# Editing a minibinder against DinB

The target is damage-inducible protein DinB from Acidobacteriota, or possibly one domain of it: MRIADTLLPEWDHELAVTRRVVERIPDEKLDWKPHEKSWTLRQLATHLVGIPGWMPMIIEKDRADLAAGDANAISSPAESRAELVRRFGEYAAAARTALAGADNATLLAPWSLRNGATTFFTMPRAGVLRGFIFSHMIHHRAQLAVYLRLLDVPVPSIYGPSADESGS

The starting design is a 78-residue minibinder: MEYSAWDVIWAMFEAIMHGDEESQEDVREVLNESMEQYPDNKELKKLYRQFLKYLDEGDQKGMSKAMKKVVKILFEEQ

A model of the two together, with the target as the first chain:
Amino acid sequence: MRIADTLLPEWDHELAVTRRVVERIPDEKLDWKPHEKSWTLRQLATHLVGIPGWMPMIIEKDRADLAAGDANAISSPAESRAELVRRFGEYAAAARTALAGADNATLLAPWSLRNGATTFFTMPRAGVLRGFIFSHMIHHRAQLAVYLRLLDVPVPSIYGPSADESGS
Amino acid sequence: MEYSAWDVIWAMFEAIMHGDEESQEDVREVLNESMEQYPDNKELKKLYRQFLKYLDEGDQKGMSKAMKKVVKILFEEQ
């Protein structure tokens, strides 16, 4: 059995949930933040939406290098909810294609994250996908749900009923 | 709050990549809590303190080197 075949159902579910939360973002509140030291809604949403954009770099290349600007495109501040949704769809689709095409040899092979001369880690891609992509996206999605609640925007169901929905 | 190895790695990475006040405050909380919760790993505590010192100094290269050593300890097996 391919590792990718076990991950794809989880990916599809988590992306669908995340898209529903991103679709609730109010355009007129993109520059709002809950505290002077917090990210704005724009910053948080841009970061969250960019997480699936890492997937092709992880699967299809041996490394990503911050000093080379490898994360620059996915980090560009988004102008609107429509742009966030469009980027998320584009990144999610490219990520799914890369994951669906990955054999076990690829997912068990090492991948590196570095900043110039300093390599932060080298580890099997499967572990990077679990920690850096899946868990990371779920973490920031939870933050976005809190931002939406603070803005009195209905929060979609994520893992069960919310105050606004009955667990669909 | 109990923080996992990946929580530590995200916080350090985000502080290096973004450098804004939230990422800096987040990594301070994560590393300080981790040091309090698991006081017996003296080498890791030393590296967390080094990272925080470099963070205070704005030393991106120092932060990156400290992070590399932290990741090695967190994911190297006994």

The site combines DinB helices, strands and a loop spanning Glu36 to Trp39. Binder helix 1 lies against hydrophobic target residues, including Trp54, Leu66 and Phe132, and reaches DinB's His47 and His136. Binder helix 4 meets the target's strands between Asn115 and Met123.

Every structure and binding effect described here is predicted by computation, and none is measured. Each mutant is made from the working design, the best so far, and compared with it. Edited positions always belong to the binder.

## Methionine in place of Trp10, serine in place of Asp20, glutamate in place of Lys68

Problem: What follows from shrinking an interface residue while changing two charges?

Solution: Predicted affinity is lower, and the mutant has no reliable placement. Trp10 originally rests on DinB's His136 and Lys68 on its Thr118, while Asp20 has no steady partner. Disturbing either contact could explain the loss.

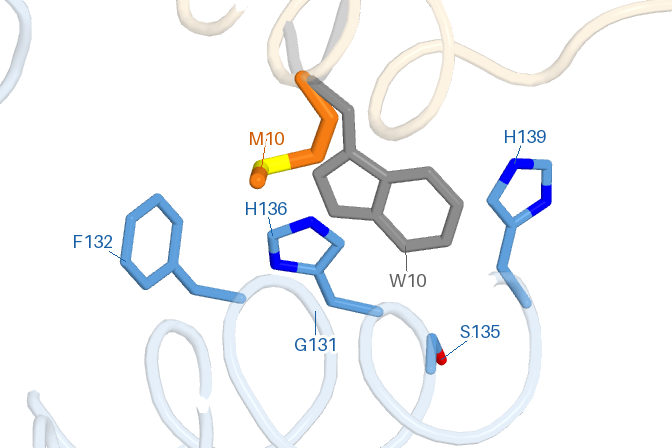
Methionine in place of Trp10, overlaid on the earlier pose near DinB's His136, with the old side chain gray, the new orange and target residues blue. Here and below, any dashes link polar atoms that lie close in one sampled model; a bond that most other predictions lack is treated as absent in the text.

## Leucine in place of Phe13, tyrosine in place of Ile16

Problem: Can helix 1 trade an aromatic ring at 13 for one at 16?

Solution: The mutant comes out behind in the prediction, its pose uncertain. Leucine may underfill the space Phe13 occupies among DinB's Trp54, Leu66 and Leu113, or tyrosine may crowd Ile16's partner, target Phe120.

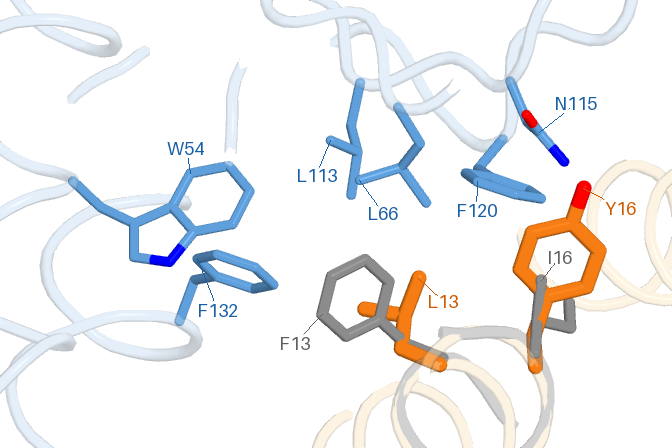
Leucine at 13 and tyrosine at 16, overlaid on the earlier pose near DinB's Trp54 and Phe120.

## Methionine in place of Phe13, phenylalanine in place of Ser64

Problem: How does a flexible chain on helix 1 combine with a ring on helix 4?

Solution: The modelled interface deteriorates badly, leaving no dependable pose. Phe13's ring is gone, and phenylalanine cannot reproduce Ser64's side-chain hydrogen bond to DinB's Asn115. Both losses may matter.

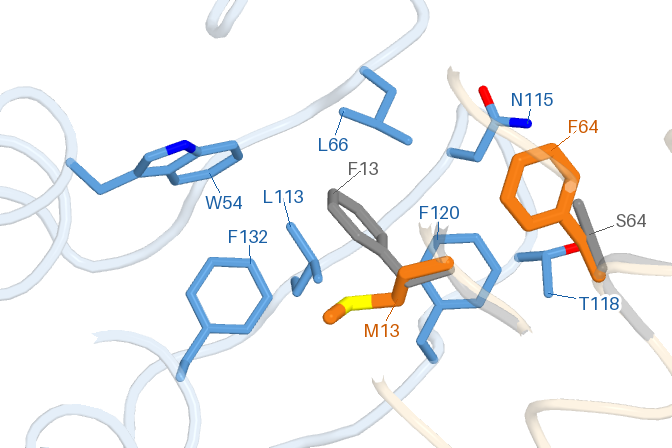
Methionine at 13 and phenylalanine at 64, overlaid on the earlier pose near DinB's Leu113 and Asn115.

## Glutamine in place of Glu14, tryptophan in place of Glu21

Problem: What happens when helices 1 and 2 each give up a negative charge?

Solution: Predicted affinity is far lower, and the binder's position becomes unclear. Glu21 has no regular contact to lose, but Glu14 hydrogen-bonds to DinB's His47, which may favor a carboxylate over a neutral amide.

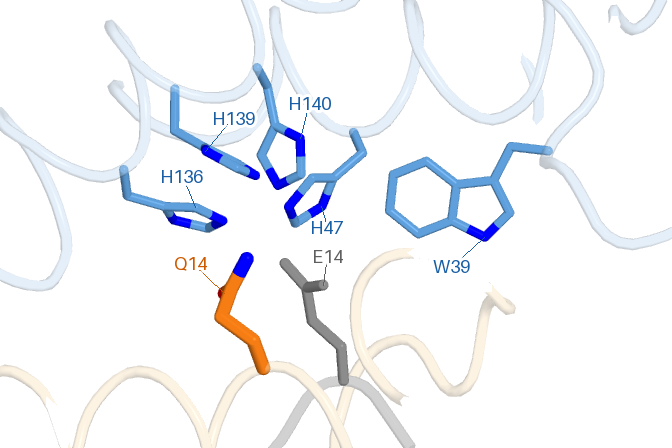
Glutamine in place of Glu14, near DinB's His47, His136 and His140.

## Tyrosine in place of Trp6, valine in place of Lys68

Problem: Do smaller side chains suit these positions on helices 1 and 4?

Solution: In the prediction this mutant falls behind and cannot be placed reliably. Trp6 spans DinB's Phe121, Met123, Gly131 and Phe132, a nonpolar patch that tyrosine may cover less well. Replacing Lys68 beside target Thr118 could also contribute.

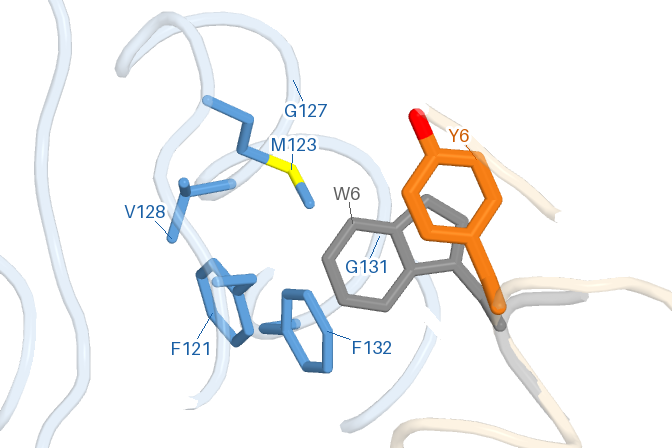
Tyrosine in place of Trp6, near DinB's Phe121, Met123 and Phe132.

## Alanine in place of Glu21, tyrosine in place of Phe75

Problem: What comes of trimming a helix 2 side chain and adding a hydroxyl on helix 4?

Solution: The modelled interface deteriorates, with the new contacts unresolved. Of the original pair, only Phe75 steadily touches DinB, at Met123. A hydroxyl may be awkward against that nonpolar partner.

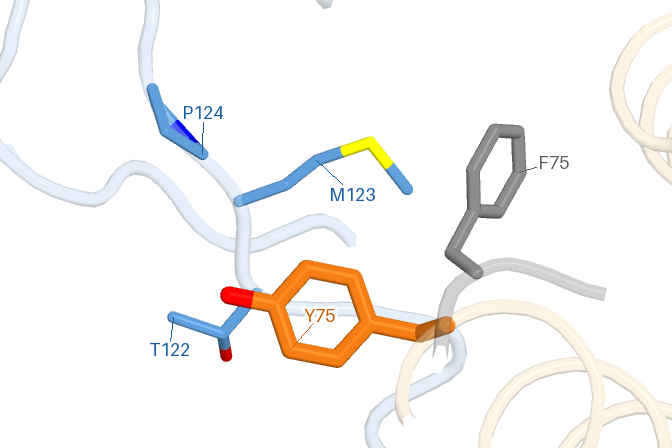
Tyrosine in place of Phe75, near DinB's Met123 and Pro124.

## Tryptophan in place of Phe13, glutamine in place of Phe75

Problem: How does the design fare with one phenylalanine enlarged and another made polar?

Solution: Predicted affinity is lower, and no convincing pose emerges. Tryptophan may be too bulky between DinB's Trp54, Leu66 and Leu113, while glutamine offers target Met123 less hydrophobic surface.

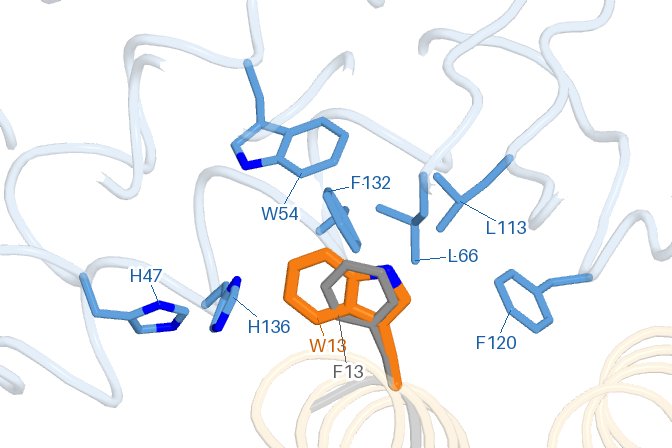
Tryptophan in place of Phe13, overlaid on the earlier pose near DinB's Trp54 and Leu66.

## Glutamate in place of Met17, aspartate in place of Glu25

Problem: What do a new acid on helix 1 and a shorter one on helix 2 achieve?

Solution: Predicted affinity is about the same, so the starting design stays. Glu17 touches DinB's Leu66 as methionine does, perhaps through its methylene groups. Position 25 loses only a glancing contact with target Lys37, and Phe13 picks up target Ala71.

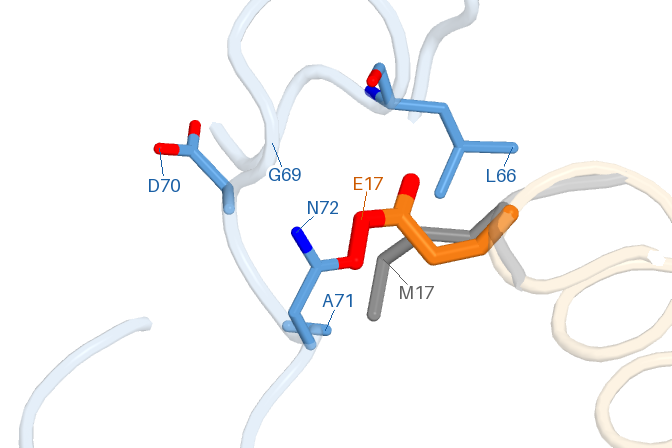
Glutamate in place of Met17 near DinB's Leu66 and Ala71, with the old binder overlaid on the new pose.

## Phenylalanine in place of His18, histidine in place of Glu22

Problem: Do edits matter at two largely unengaged positions flanking the loop between helices 1 and 2?

Solution: The modelled interface improves, and both edits enter the working design. Whereas His18 has no stable partner, Phe18 lies against DinB's Trp39 and His47. Glu22 only grazes target Trp39, but His22 meets both it and Ser38, and hydrogen-bonds to the backbone of target Lys37. Binder Glu21 also gains a salt bridge to that lysine. Engaging this loop probably explains the gain, though neither edit can take sole credit.

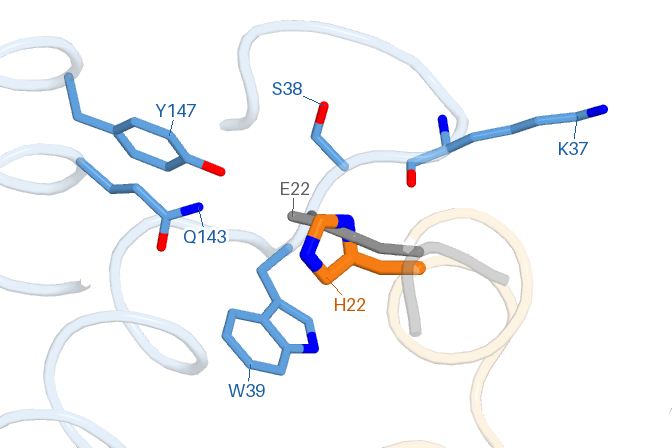
Histidine in place of Glu22, beside DinB's Lys37, Ser38 and Trp39.

## Isoleucine in place of Trp10, phenylalanine in place of Met17, glutamine in place of Lys68

Problem: What if aromatic bulk shifts along helix 1 while helix 4 drops a charge?

Solution: The mutant comes out far ahead in the prediction, and all three edits carry forward. Ile10 still touches DinB's His136 but gives up the hydrogen bond that Trp10 by now makes to the target's Gly131 backbone. Position 17 keeps target Leu66 and exchanges Trp54 for Ala71 and Ser75, small residues that may leave room for a ring. Where lysine merely brushes the strand, Gln68 rests on DinB's Thr118 and Thr119 and hydrogen-bonds to the latter's backbone. The three contributions cannot be separated.

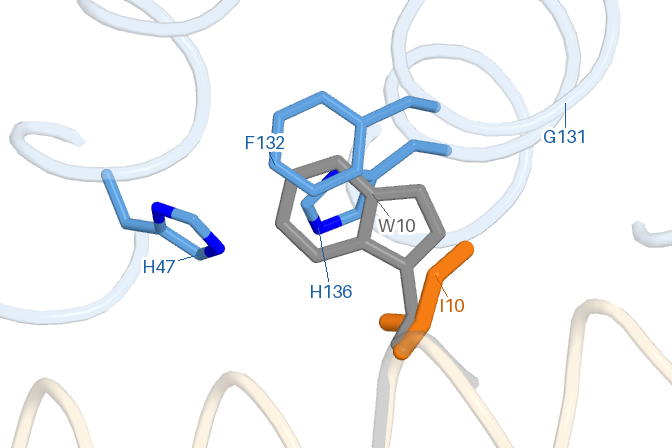
Isoleucine in place of Trp10, near DinB's Gly131 and His136.

## Lysine in place of Tyr3, aspartate in place of Glu29

Problem: What is the effect of a charge in the opening loop and a shorter acid on helix 2?

Solution: The prediction is essentially level, and neither edit is kept. Neither position holds a steady target contact before or after, which plausibly explains the indifference.

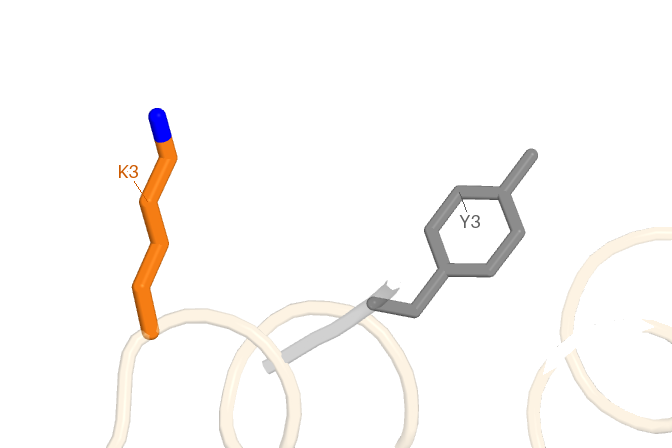
Lysine in place of Tyr3, with the old binder overlaid on the new pose and no target residue nearby.

## Leucine in place of Trp6, asparagine in place of Ile10, aspartate in place of Glu14

Problem: How does helix 1 respond to edits on three successive turns?

Solution: Predicted affinity is much lower, with no trustworthy pose. Leucine offers less surface than Trp6, and asparagine makes Ile10's contact polar. Aspartate may be too short for DinB's His47, His136 and His140, which all hydrogen-bond to Glu14 in the working design.

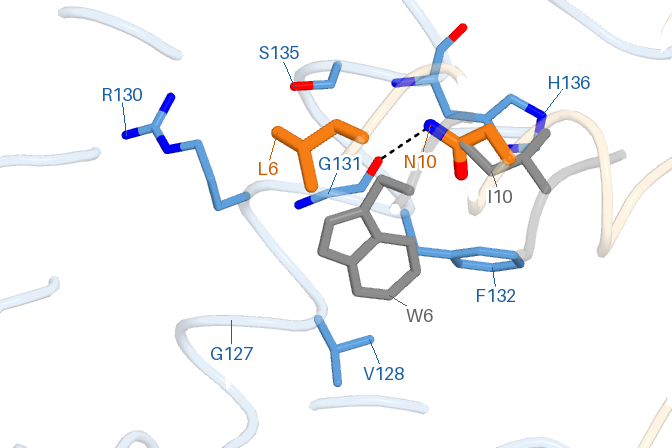
Leucine at 6 and asparagine at 10, near DinB's Val128, Phe132 and His136.

## Phenylalanine in place of both Ile16 and Val71

Problem: Do two more rings suit the aromatic surface of DinB's strands?

Solution: The mutant lands far behind in the prediction. Phe16 keeps target Phe120 and adds Leu66 and Asn115, while Phe71 keeps target Phe121 and adds Phe120. That same Phe121 gains binder Phe75 but loses binder Ile9. These mostly added contacts do not explain the result, although crowding is possible.

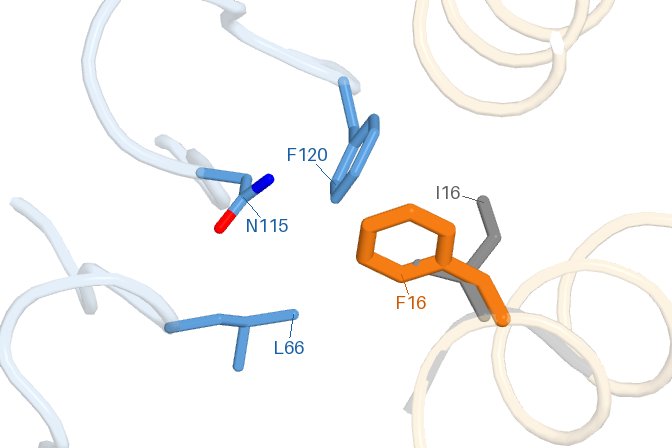
Phenylalanine in place of Ile16, near DinB's Leu66, Asn115 and Phe120.

## Methionine in place of Phe13, alanine in place of Phe17

Problem: Can leaner side chains replace two neighboring rings on helix 1?

Solution: The modelled interface deteriorates. Met13 loses DinB's Trp54, and Ala17 retains only target Leu66. Elsewhere, binder Trp6, Ile9 and Phe18 lose target Val128, Phe121 and Trp39, respectively. Although Ile16 gains target Leu66 and Phe18 gains target Ala71, the scattered losses suggest that the rings help seat the whole helix.

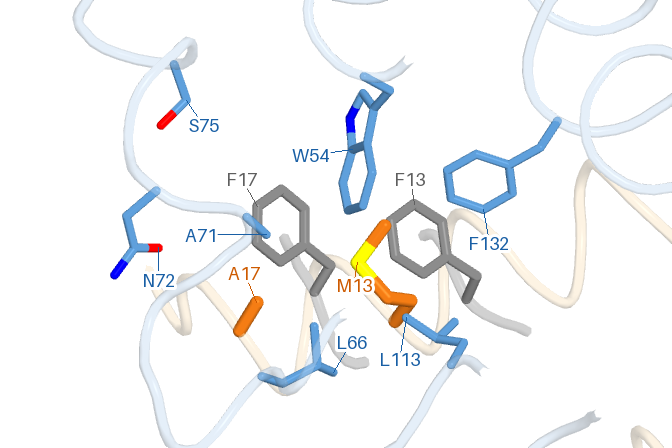
Methionine at 13 and alanine at 17, near DinB's Trp54, Leu66 and Ala71.

## Asparagine in place of Phe13, glutamine in place of Asp20, aspartate in place of Glu21

Problem: What results from an amide on helix 1 and two altered acids just beyond it?

Solution: Predicted affinity drops steeply, and the pose is in doubt. Asparagine probably suits Phe13's hydrophobic surroundings poorly. Asp20's hydrogen bond to DinB's Trp39 and Glu21's contact with its Lys37 are also at risk.

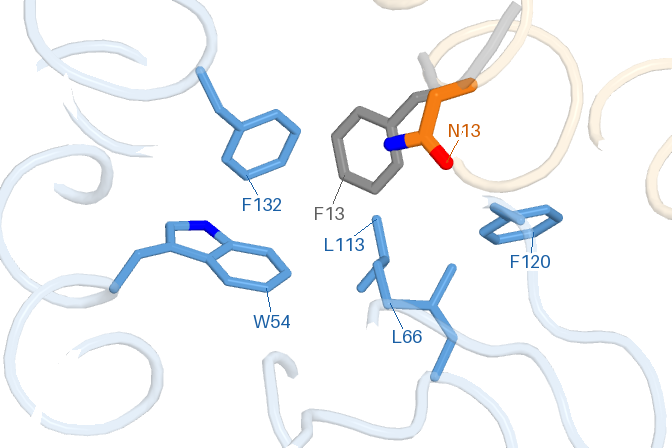
Asparagine in place of Phe13, overlaid on the earlier pose near DinB's Trp54, Leu113 and Phe132.

## Serine in place of Glu14, tyrosine in place of His22, leucine in place of Lys65

Problem: How do two fewer charges and a larger ring on helix 2 play out?

Solution: This mutant trails far behind in the prediction, without a settled placement. Serine likely cannot span Glu14's three target histidines, and tyrosine may fit differently against DinB's Ser38 and Trp39. Lys65 has only a marginal contact with target Thr118 to lose.

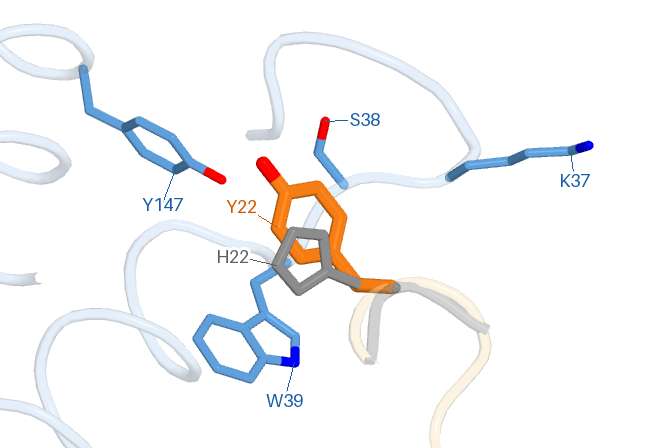
Tyrosine in place of His22, overlaid on the earlier pose near DinB's Ser38 and Trp39.

## Alanine in place of both Ile9 and Glu14

Problem: What does helix-favoring alanine do at these two helix 1 positions?

Solution: The modelled interface deteriorates sharply, and its geometry is uncertain. Ala9 has less reach toward DinB's Phe121, and Ala14's methyl cannot hydrogen-bond to the histidines. Every mutant lacking Glu14 fares much worse, suggesting an anchoring role, though each carries other edits.

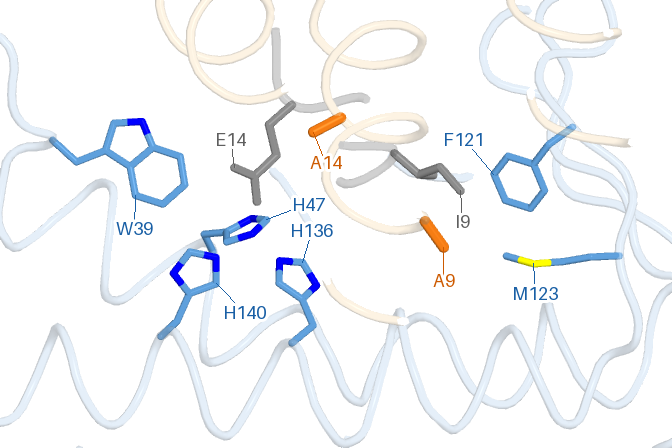
Alanine at 9 and 14, near DinB's Phe121, His47, His136 and His140.

## Glycine in place of Ser4, aspartate in place of Ser64

Problem: What happens with a more flexible opening loop and an acid on helix 4?

Solution: Predicted affinity is higher, and both edits are kept. Asp64 preserves serine's hydrogen bond to DinB's Asn115 and its contacts with target Thr118 and Phe120, and now also nestles against that asparagine. Gln68 loses its packing against target Thr119. A carboxylate may suit the asparagine's amide better, but Gly4 could help indirectly, even though position 4 has no steady contact in either design.

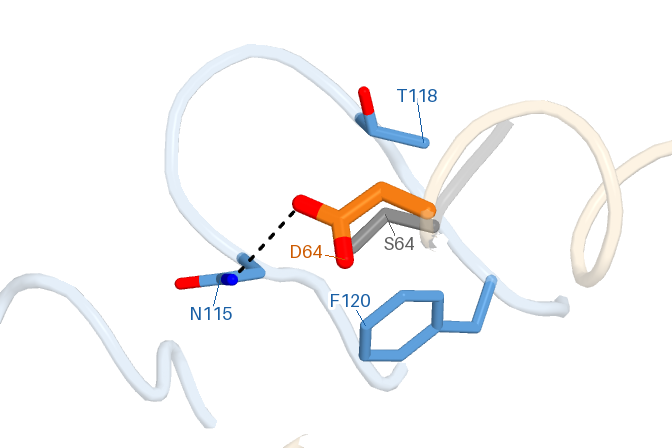
Aspartate in place of Ser64, near DinB's Asn115, Thr118 and Phe120.

## The final design

The best design comes out far ahead of the start in the prediction, with a confidently modelled interface. It carries Gly4, Ile10, Phe17, Phe18, His22, Asp64 and Gln68.

Its sequence is: MEYGAWDVIIAMFEAIFFGDEHSQEDVREVLNESMEQYPDNKELKKLYRQFLKYLDEGDQKGMDKAMQKVVKILFEEQ

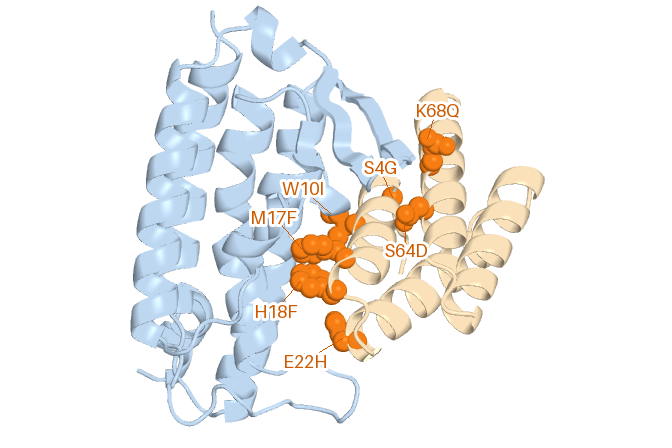
The final complex, with DinB pale blue, the binder pale orange and side chains that differ from the start as orange spheres.

## What DinB wants from a binder

The predictions favor a hydrophobic face on helix 1 with one well-placed acid. Trp6 covers the patch around target Phe132, Phe13 sits among target Trp54, Leu66 and Leu113, and Phe17 reaches target Ala71 and Ser75. Isoleucines at 9, 10 and 16 fill in around them, while Glu14 hydrogen-bonds to DinB's His47, His136 and His140.

Around target Trp39, the favored residues are the rings of Phe18 and His22, with Asp20 supplying a hydrogen bond. Along DinB's strands, they are nonpolar Met67, Val71 and Phe75, bordered by the hydrogen-bonding Asp64 and Gln68.

The predictions argue against replacing Trp6, Phe13 or Glu14, adding polarity at 75, or enlarging 16 and 71 together, where extra contacts accompany much lower predicted affinity. Because every mutant combines edits, these preferences for individual positions remain inferences.